Nitrogen Regulatory Protein P-II and a 72-Residue Minibinder: A Mutation Walk-Through

The target is nitrogen regulatory protein P-II; the sequence used here may be only one domain of it.

Target sequence: MKLVTAVLPPHRVPDVMRALQSFGVRGVTVTEVQGYTPKRVRVEIYRGAEYRVDLSPRLRLDVLTLDFDAADLVRVIRAAGARGTGGGVVWVTPVEEVVRIRTRERGPDAV

Starting binder sequence: GSVADLSLAEAARRIEIEAVDEDGYVRAATAPLPDGTTLVLIVEDPDIRLTRDEAIAQLLRAWEQYVERLRQ

Backbone model:
């Protein structure tokens, strides 16, 4: 399985969530994160003043998916989140094992 | 809630490079913050090209500034 992770400005998350629902995603974990976006223009140093990096709150979306669906899911998130430029980032991480916490395991019935 | 004590050295050891482009430049990296949130470096501008070392250095600088503001 794969974990698809997107980090987006909060105002774009509703559109992305609608696209995920239309794709058939049933579970999304949403986490608040601090986003740092490098820029071409450097913050000017003046007499011991610290660099001021631009931090902004972002939302991290995590979706557990089958390997076959991961590429399509990335495209769906990109399309919904990329209204205008600078819409965030999406990446994919392999997941070695998934275990359901409330699973009643029975021989061949384990899914 | 409580802010966990997380040193710069511990944060540096837990940096993850999450995405790179075809040339190996970093597009996303993460580091844990002492307040339990996550700091995410997000390279949105395709003209900004960060090597692994440059991305780590920038992420750690942002980390220090965030932690410094928590102390104020």
């Amino acid at each position: 399985m794969k974990l698809v992770t997107a980090v987006l400005p909060p105002h774009r998350v509703p559109d992305v969530m609608r696209a995920l629902q239309s794709f058939g995603v049933r579970g999304v974990t949403v986490t608040e994160v601090q986003g740092y976006t490098p820029k071409r223009v450097r913050v000017e140093i003046y007499r011991g003043a610290e660099y001021r990096v631009d931090l902004s709150p972002r939302l991290r979306l995590d979706v557990l998916t089958l390997d076959f669906d991961a590429a399509d899911l990335v495209r769906v998130i990109r399309a919904a989140g990329a209204r205008g430029t600078g819409g965030g980032v999406v990446w994919v991480t392999p997941v070695e094992e998934v275990v359901r916490i409330r699973t009643r395991e029975r021989g061949p019935d384990a899914v | 809630g409580s802010v966990a004590d997380l040193s710069l050295a511990e944060a540096a050891r837990r940096i993850e490079i999450e995405a790179v482009d075809e040339d190996g430049y970093v597009r996303a990296a993460t580091a844990p913050l002492p307040d339990g949130t996550t700091l995410v470096l997000i390279v949105e501008d395709p003209d900004i090209r960060l090597t692994r070392d440059e991305a780590i250095a920038q992420l750690l600088r942002a980390w220090e500034q965030y932690v410094e503001r928590l102390r104020q």

Every structure and every outcome described below was computed by a model; none was measured in an experiment.

The first mutant combined threonine 38 to leucine, leucine 41 to methionine and leucine 50 to tyrosine. What this trio produced, where the target was concerned, was predicted to be essentially unaltered binding, so the starting design remained the current lead. Binder residues 38 and 41 lie on the third strand, and 50 is in the loop after it. Leu38 kept Thr38's contact with the target's Val33 and its backbone pairing with Gln34, while Met41 still covered Tyr36 and Pro38. Tyr50 gained a firmer contact with Pro38, but Ile42 lost its contact with Arg58. The likely reason for the tie is that greasy side chains replaced one another at 41 and 50, and the strand pairing survived.

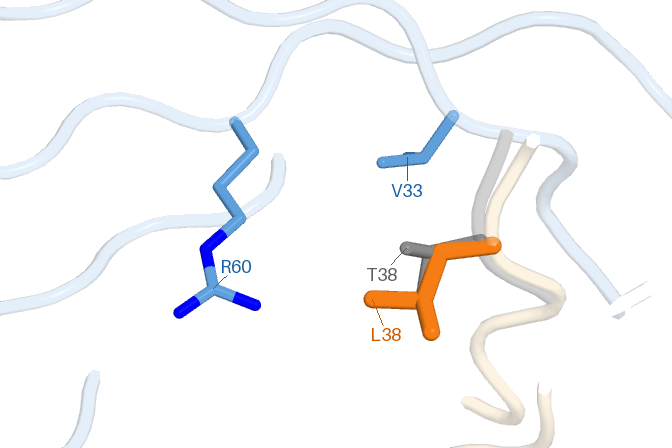
Threonine 38 to leucine, with the old side chain in gray, the new one in orange and target residues Val33 and Arg60 in blue. The close-ups each come from a single predicted structure, whose polar contacts are dashed; the discussion ignores those that don't recur across predictions.

The second mutant carried glutamate 44 to leucine, aspartate 47 to glutamate and glutamine 58 to isoleucine. With the current lead as the baseline, it was predicted to lower affinity for the target by a large margin, and it was dropped. In the lead, Glu44 and Asp47, both in the loop after strand three, formed salt bridges with the target's Arg58 and Arg40, and Gln58 on the second helix hydrogen-bonded to Tyr36. The model could not place the mutant reliably, so its new contacts cannot be read. Leucine has no charge to offer Arg58, which may have contributed, but the three mutations were not separated.

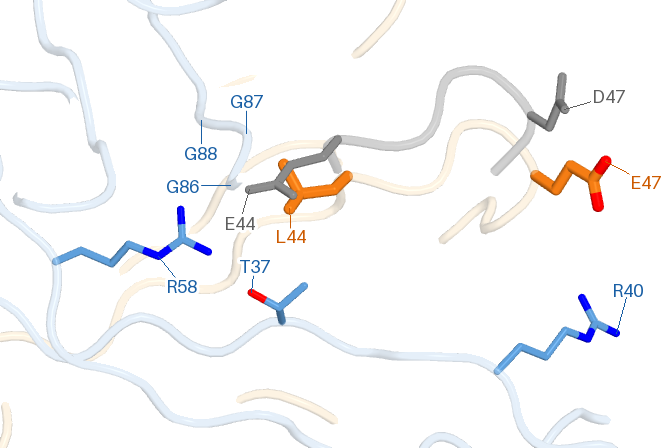
Glutamate 44 to leucine and aspartate 47 to glutamate, near target residues Thr37, Arg40, Arg58 and Gly86 to Gly88.

Next came aspartate 47 to glutamine, arginine 61 to valine and glutamine 65 to isoleucine. With these, the binder may well have bound the target far less avidly, and the lead stood. Asp47 had its salt bridge with Arg40, while Arg61 and Gln65, on the second helix, rested against the target's Tyr51 and Val53. Again no trustworthy placement emerged. Glutamine is about as polar as aspartate but uncharged, so losing the attraction to Arg40 is a plausible part of the cost; the helix mutations may have mattered as much.

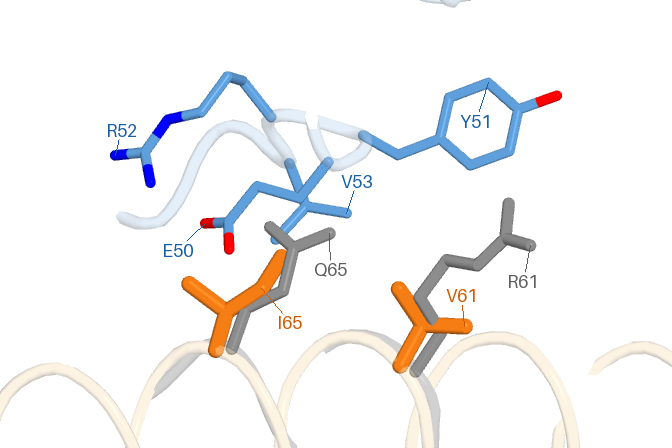
Arginine 61 to valine and glutamine 65 to isoleucine, laid onto the earlier design's pose, near target residues Glu50 to Val53.

Another mutant joined leucine 33 to glutamate, glutamate 44 to serine and aspartate 47 to proline. This variant bound the target much worse, probably, and was set aside. Leu33, on the binder's second strand, had lain against the target's Gln34; Glu33 held no lasting contact. Ser44 only grazed Thr37 and made no salt bridge with Arg58, Pro47 lost Arg40 altogether, and Arg61 came away from Tyr51. The removal of two negative charges facing target arginines probably hurt, though Glu33 could also share the blame.

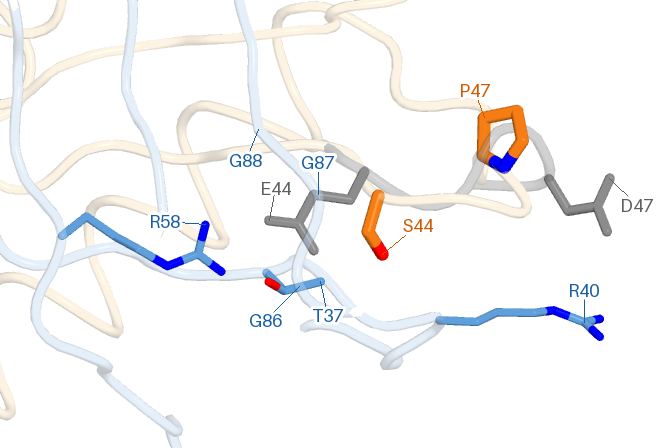
Glutamate 44 to serine and aspartate 47 to proline, near target residues Thr37, Arg40, Arg58 and Gly86 to Gly88.

Leucine 33 to alanine, leucine 50 to glutamine and alanine 62 to phenylalanine were then tried together. The triple substitution was predicted to reduce affinity for the target severely, and the lead did not change. Leu33 had touched Gln34, Leu50 had made only slight contact with Pro38, and Ala62, a small residue on the second helix, had fitted against Tyr36 and Val53. The mutant's pose was too uncertain to interpret. One possibility is that phenylalanine was too large for the space alanine had filled, but no mutant tested it alone.

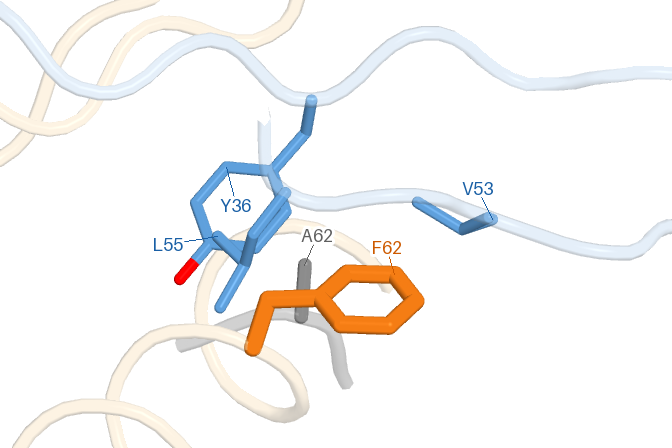
Alanine 62 to phenylalanine, near target residues Tyr36, Val53 and Leu55.

Isoleucine 42 to phenylalanine was a single mutation on the binder's third strand. Under it, binding to the target was predicted to be far worse, so isoleucine stayed. Ile42 had sat among the target's Val7, Arg58, Gly88 and Val89, with its backbone paired to Tyr36. Phe42 gave no dependable pose. Since phenylalanine is also nonpolar, its larger aromatic ring is the likelier problem.

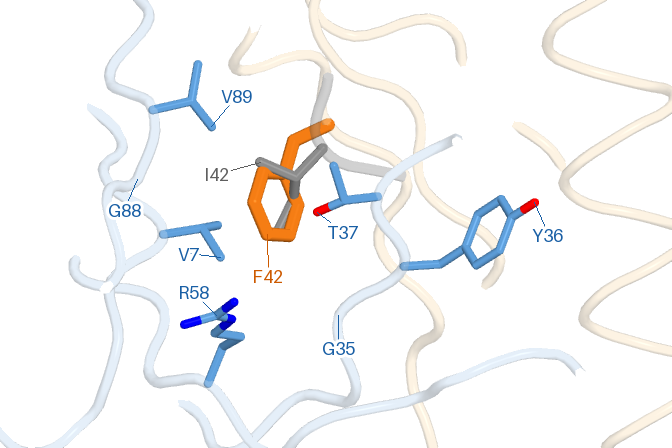
Isoleucine 42 to phenylalanine, near target residues Val7, Tyr36, Arg58, Gly88 and Val89.

The same position was changed again, from isoleucine 42 to asparagine. What this produced, where the target was concerned, was much weaker binding by the model's estimate, and the lead kept Ile42. The contacts at stake were the same: Val7, Arg58, Gly88 and Val89 around the side chain, and Tyr36 along the backbone. The model again found no placement it could trust. Asparagine is polar, and probably a poor partner for the two valines.

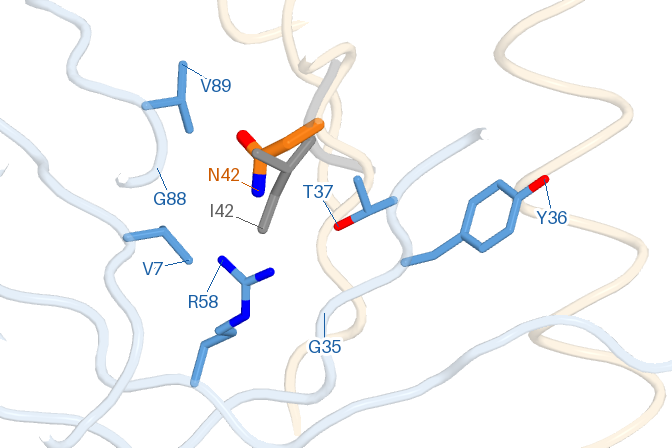
Isoleucine 42 to asparagine, laid onto the earlier design's pose, near target residues Val7, Tyr36, Arg58, Gly88 and Val89.

A third mutation here was isoleucine 42 to leucine. With the current lead as the baseline, it was predicted to raise affinity for the target, and Leu42 was carried forward in a new lead. Leu42 still touched Val7, Arg58 and Val89 and kept the backbone pairing with Tyr36, though it gave up Gly88. Elsewhere, the binder's Ala28 lost Val89 and Val40 lost Val7. Leucine preserves isoleucine's size and greasiness, which may explain why it was tolerated; the listed contacts do not explain why it did better.

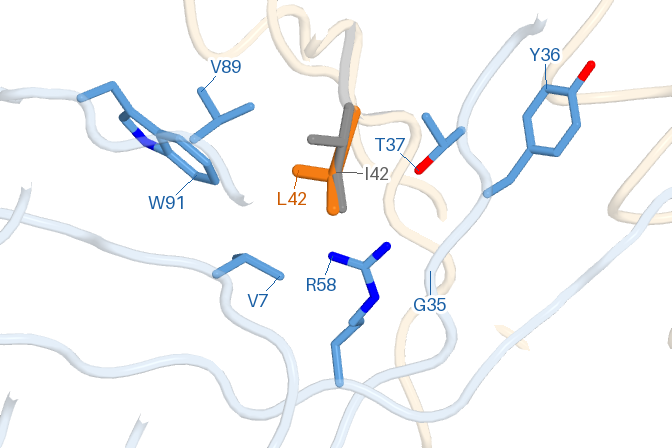
Isoleucine 42 to leucine, near target residues Val7, Tyr36, Arg58, Val89 and Trp91.

On this new lead, leucine 39 was changed to asparagine. With that mutation, the binder may well have bound the target far less avidly, and Leu39 was retained. Residue 39 is on the third strand, where leucine lay against the target's Gln34. No confident placement was obtained for Asn39. Swapping a greasy side chain for a polar one may have cost packing in this setting.

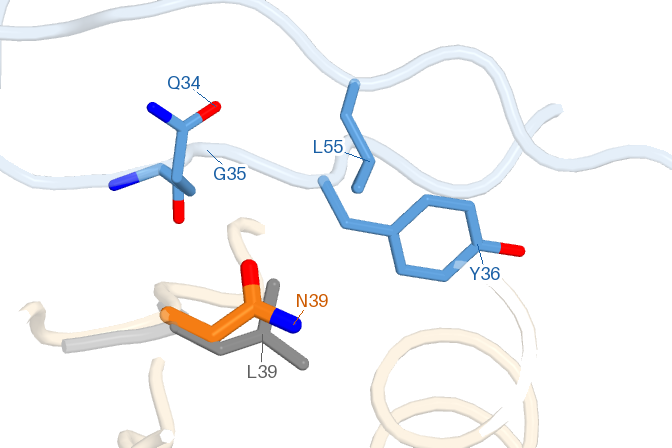
Leucine 39 to asparagine, laid onto the earlier design's pose, near target residues Gln34, Tyr36 and Leu55.

Leucine 39 to asparagine then returned alongside isoleucine 48 to valine and glutamate 54 to tyrosine. This variant bound the target much worse, probably, and was not kept. Ile48, in the loop after strand three, had covered the target's Pro38, Lys39 and Arg40; Glu54, on the second helix, had no steady contact to lose. The mutant's own contacts could not be read. Asn39 had already fared badly alone, so this result says little about the other two mutations.

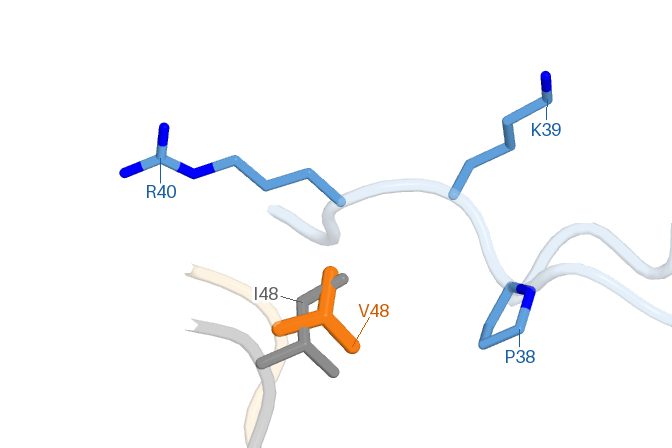
Isoleucine 48 to valine, near target residues Pro38, Lys39 and Arg40.

Leucine 39 to serine was tested alone. The substitution was predicted to reduce affinity for the target sharply, leaving the lead as it was. Leu39's contact with Gln34 was again the one at risk, and Ser39 had no reliable pose. Serine is both smaller and more polar than leucine, so lost packing is a reasonable guess.

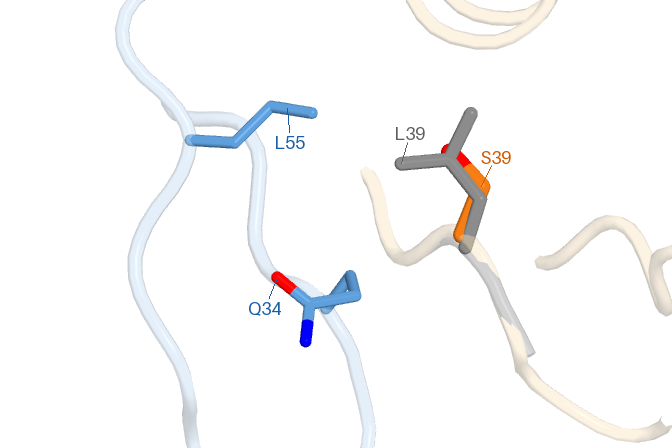
Leucine 39 to serine, laid onto the earlier design's pose, near target residues Gln34 and Leu55.

Serine 2 to alanine altered the loose start of the binder chain. Under it, binding to the target was predicted to be worse, and Ser2 stayed. Neither serine nor alanine made a steady contact with the target, so the contacts offer no explanation.

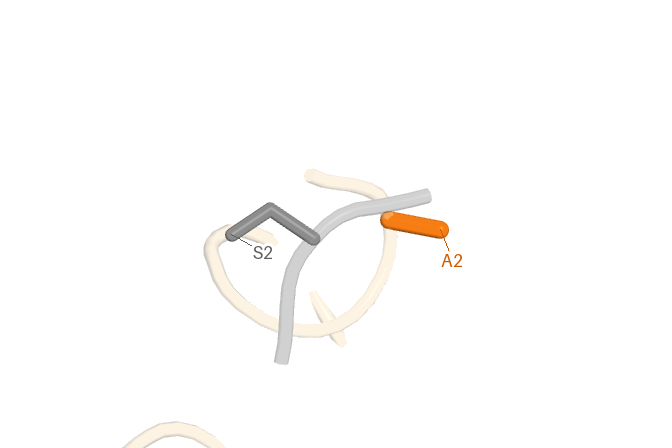
Serine 2 to alanine, with no target residue close enough to be drawn.

The following mutant brought together glutamate 44 to aspartate, leucine 50 to isoleucine and arginine 61 to glutamine. What it produced, where the target was concerned, was much weaker binding, according to the prediction, and it was rejected. In the current lead, Glu44 touched Thr37, Gly87 and Gly88, formed a salt bridge with Arg58, and used its side chain to hydrogen-bond to the backbone of Gly88. Leu50 touched Pro38, and Arg61 touched Tyr51. The mutant's pose was not dependable. Aspartate keeps the charge but is shorter, so it may have reached these partners less well; the other mutations cloud the point.

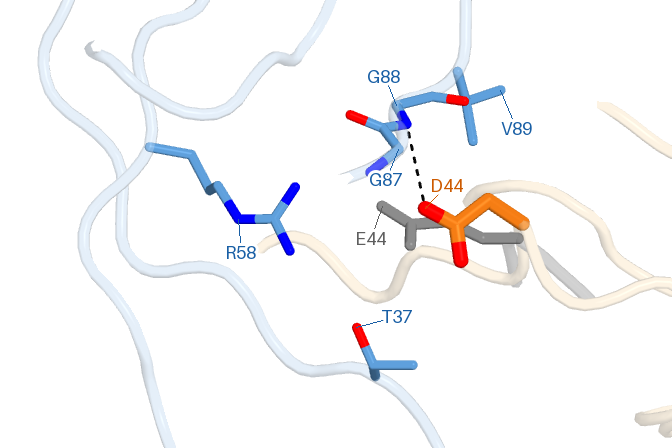
Glutamate 44 to aspartate, near target residues Thr37, Arg58, Gly87, Gly88 and Val89.

Glutamate 44 to isoleucine isolated that position. With the current lead as the baseline, it was predicted to lower affinity for the target, a plain loss but not a collapse, and Glu44 remained. Ile44 still lay against Gly87 and Gly88, but the salt bridge with Arg58, the hydrogen bond to Gly88 and the contact with Thr37 were gone. Tyr66 on the binder's second helix also left Gln34, while the target's Thr37 gained a hydrogen bond to the backbone of the binder's Glu32. The missing charge opposite Arg58 is the likeliest reason.

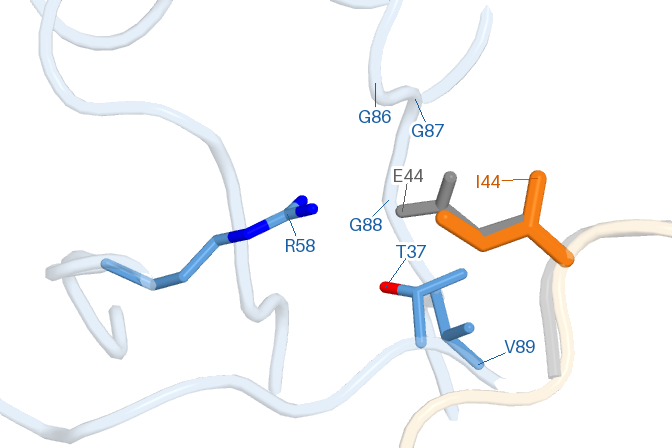
Glutamate 44 to isoleucine, near target residues Thr37, Arg58, Gly86 to Gly88 and Val89.

Glutamate 16 to arginine, leucine 39 to asparagine and glutamine 58 to proline were made together. With them, the binder may well have bound the target more avidly, and all three joined Leu42 in the new lead. Arg16, on the first strand, touched nothing steadily, just like Glu16 before it. Asn39 moved from Gln34 to Tyr36. Pro58 gave up the hydrogen bond to Tyr36 and only brushed Val53, while Leu33 and Tyr66 lost their contacts with Gln34, and Tyr66 also lost Leu55. Fewer contacts do not explain a gain. Asn39 had failed alone, so its effect evidently depended on its companions, but which one mattered is unknown.

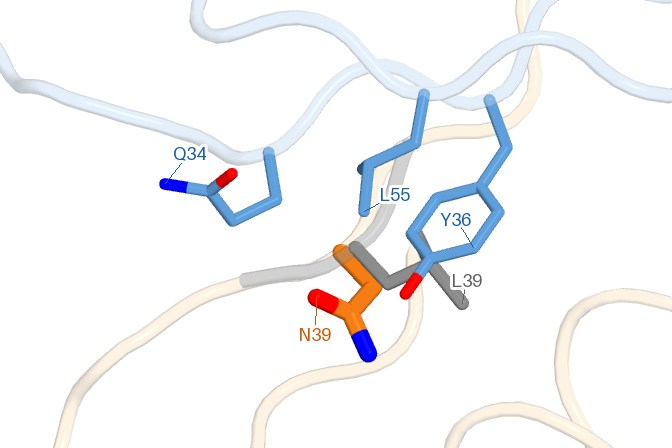
Leucine 39 to asparagine, near target residues Gln34, Tyr36 and Leu55.

Arginine 27 to valine was combined with isoleucine 48 to valine and glutamate 54 to tyrosine. This variant bound the target far worse, probably, and was discarded. Arg27, on the second strand, had only skimmed the target's Val89; Ile48 covered Pro38, Lys39 and Arg40; Glu54 had no steady partner. The mutant could not be placed with confidence. Valine is slightly smaller than isoleucine, so Val48 may have covered less of the target, though nothing here isolates it.

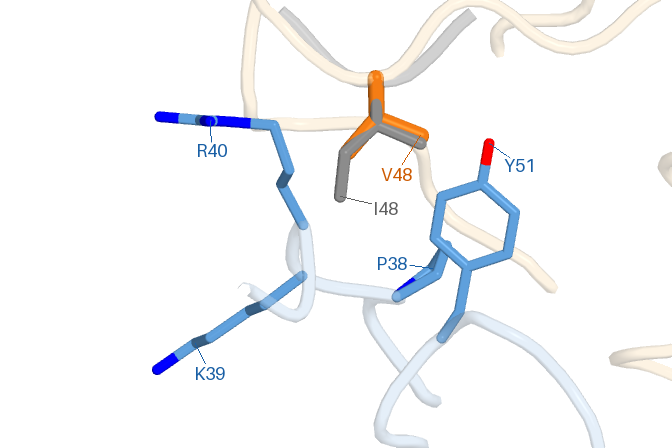
Isoleucine 48 to valine, near target residues Pro38, Lys39, Arg40 and Tyr51.

Leucine 33 to methionine was likewise joined to isoleucine 48 to valine and glutamate 54 to tyrosine. The triple substitution was predicted to reduce affinity for the target drastically, and the lead was unchanged. Leu33 no longer had a steady contact in this lead, so Ile48, with its hold on Pro38, Lys39 and Arg40, had the most visible contacts to lose. The pose was again unreliable, and reduced coverage by Val48 remains only a possible cause.

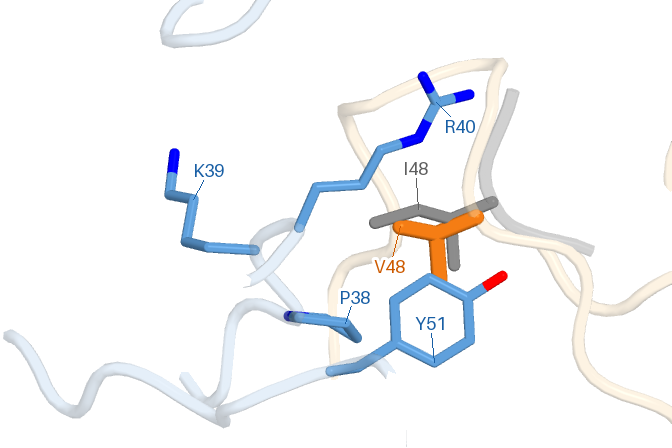
Isoleucine 48 to valine, laid onto the earlier design's pose, near target residues Pro38, Lys39, Arg40 and Tyr51.

The overall best design was therefore the lead carrying glutamate 16 to arginine, leucine 39 to asparagine, isoleucine 42 to leucine and glutamine 58 to proline. It was predicted to bind better than the starting design.

Best binder sequence: GSVADLSLAEAARRIRIEAVDEDGYVRAATAPLPDGTTNVLLVEDPDIRLTRDEAIAPLLRAWEQYVERLRQ

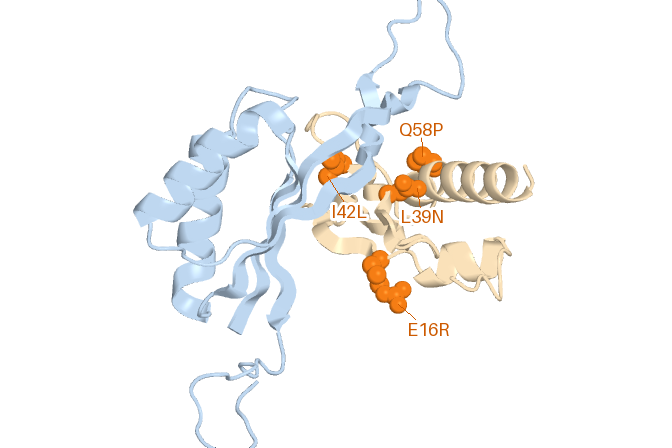
The whole final complex, with the target in pale blue, the binder in pale orange and the side chains that differ from the start as orange spheres.

Taken together, the predictions favor a binder whose third strand pairs with the target's strand at Gln34 and Tyr36, through the backbones of residues 38, 40 and 42. Position 42 wants a mid-sized greasy side chain against Val7 and Val89: leucine did best, isoleucine served, and both bulky phenylalanine and polar asparagine failed. Position 44 wants glutamate, which meets Arg58 and Gly88; isoleucine alone was worse, and leucine, serine and aspartate failed only in company. Asp47 deserves caution, since every mutant that changed it did badly, but always alongside other mutations, and it has no steady contact in the best design. Isoleucine 48 appears worth keeping over Pro38, Lys39 and Arg40, with the same doubt about valine. Small Ala62 against Tyr36 also seems prudent to leave alone. Position 39 depends on its surroundings: asparagine failed alone yet belonged to the best design. What to avoid, on this evidence, is removing the charge opposite Arg58, or putting bulk or polarity at position 42.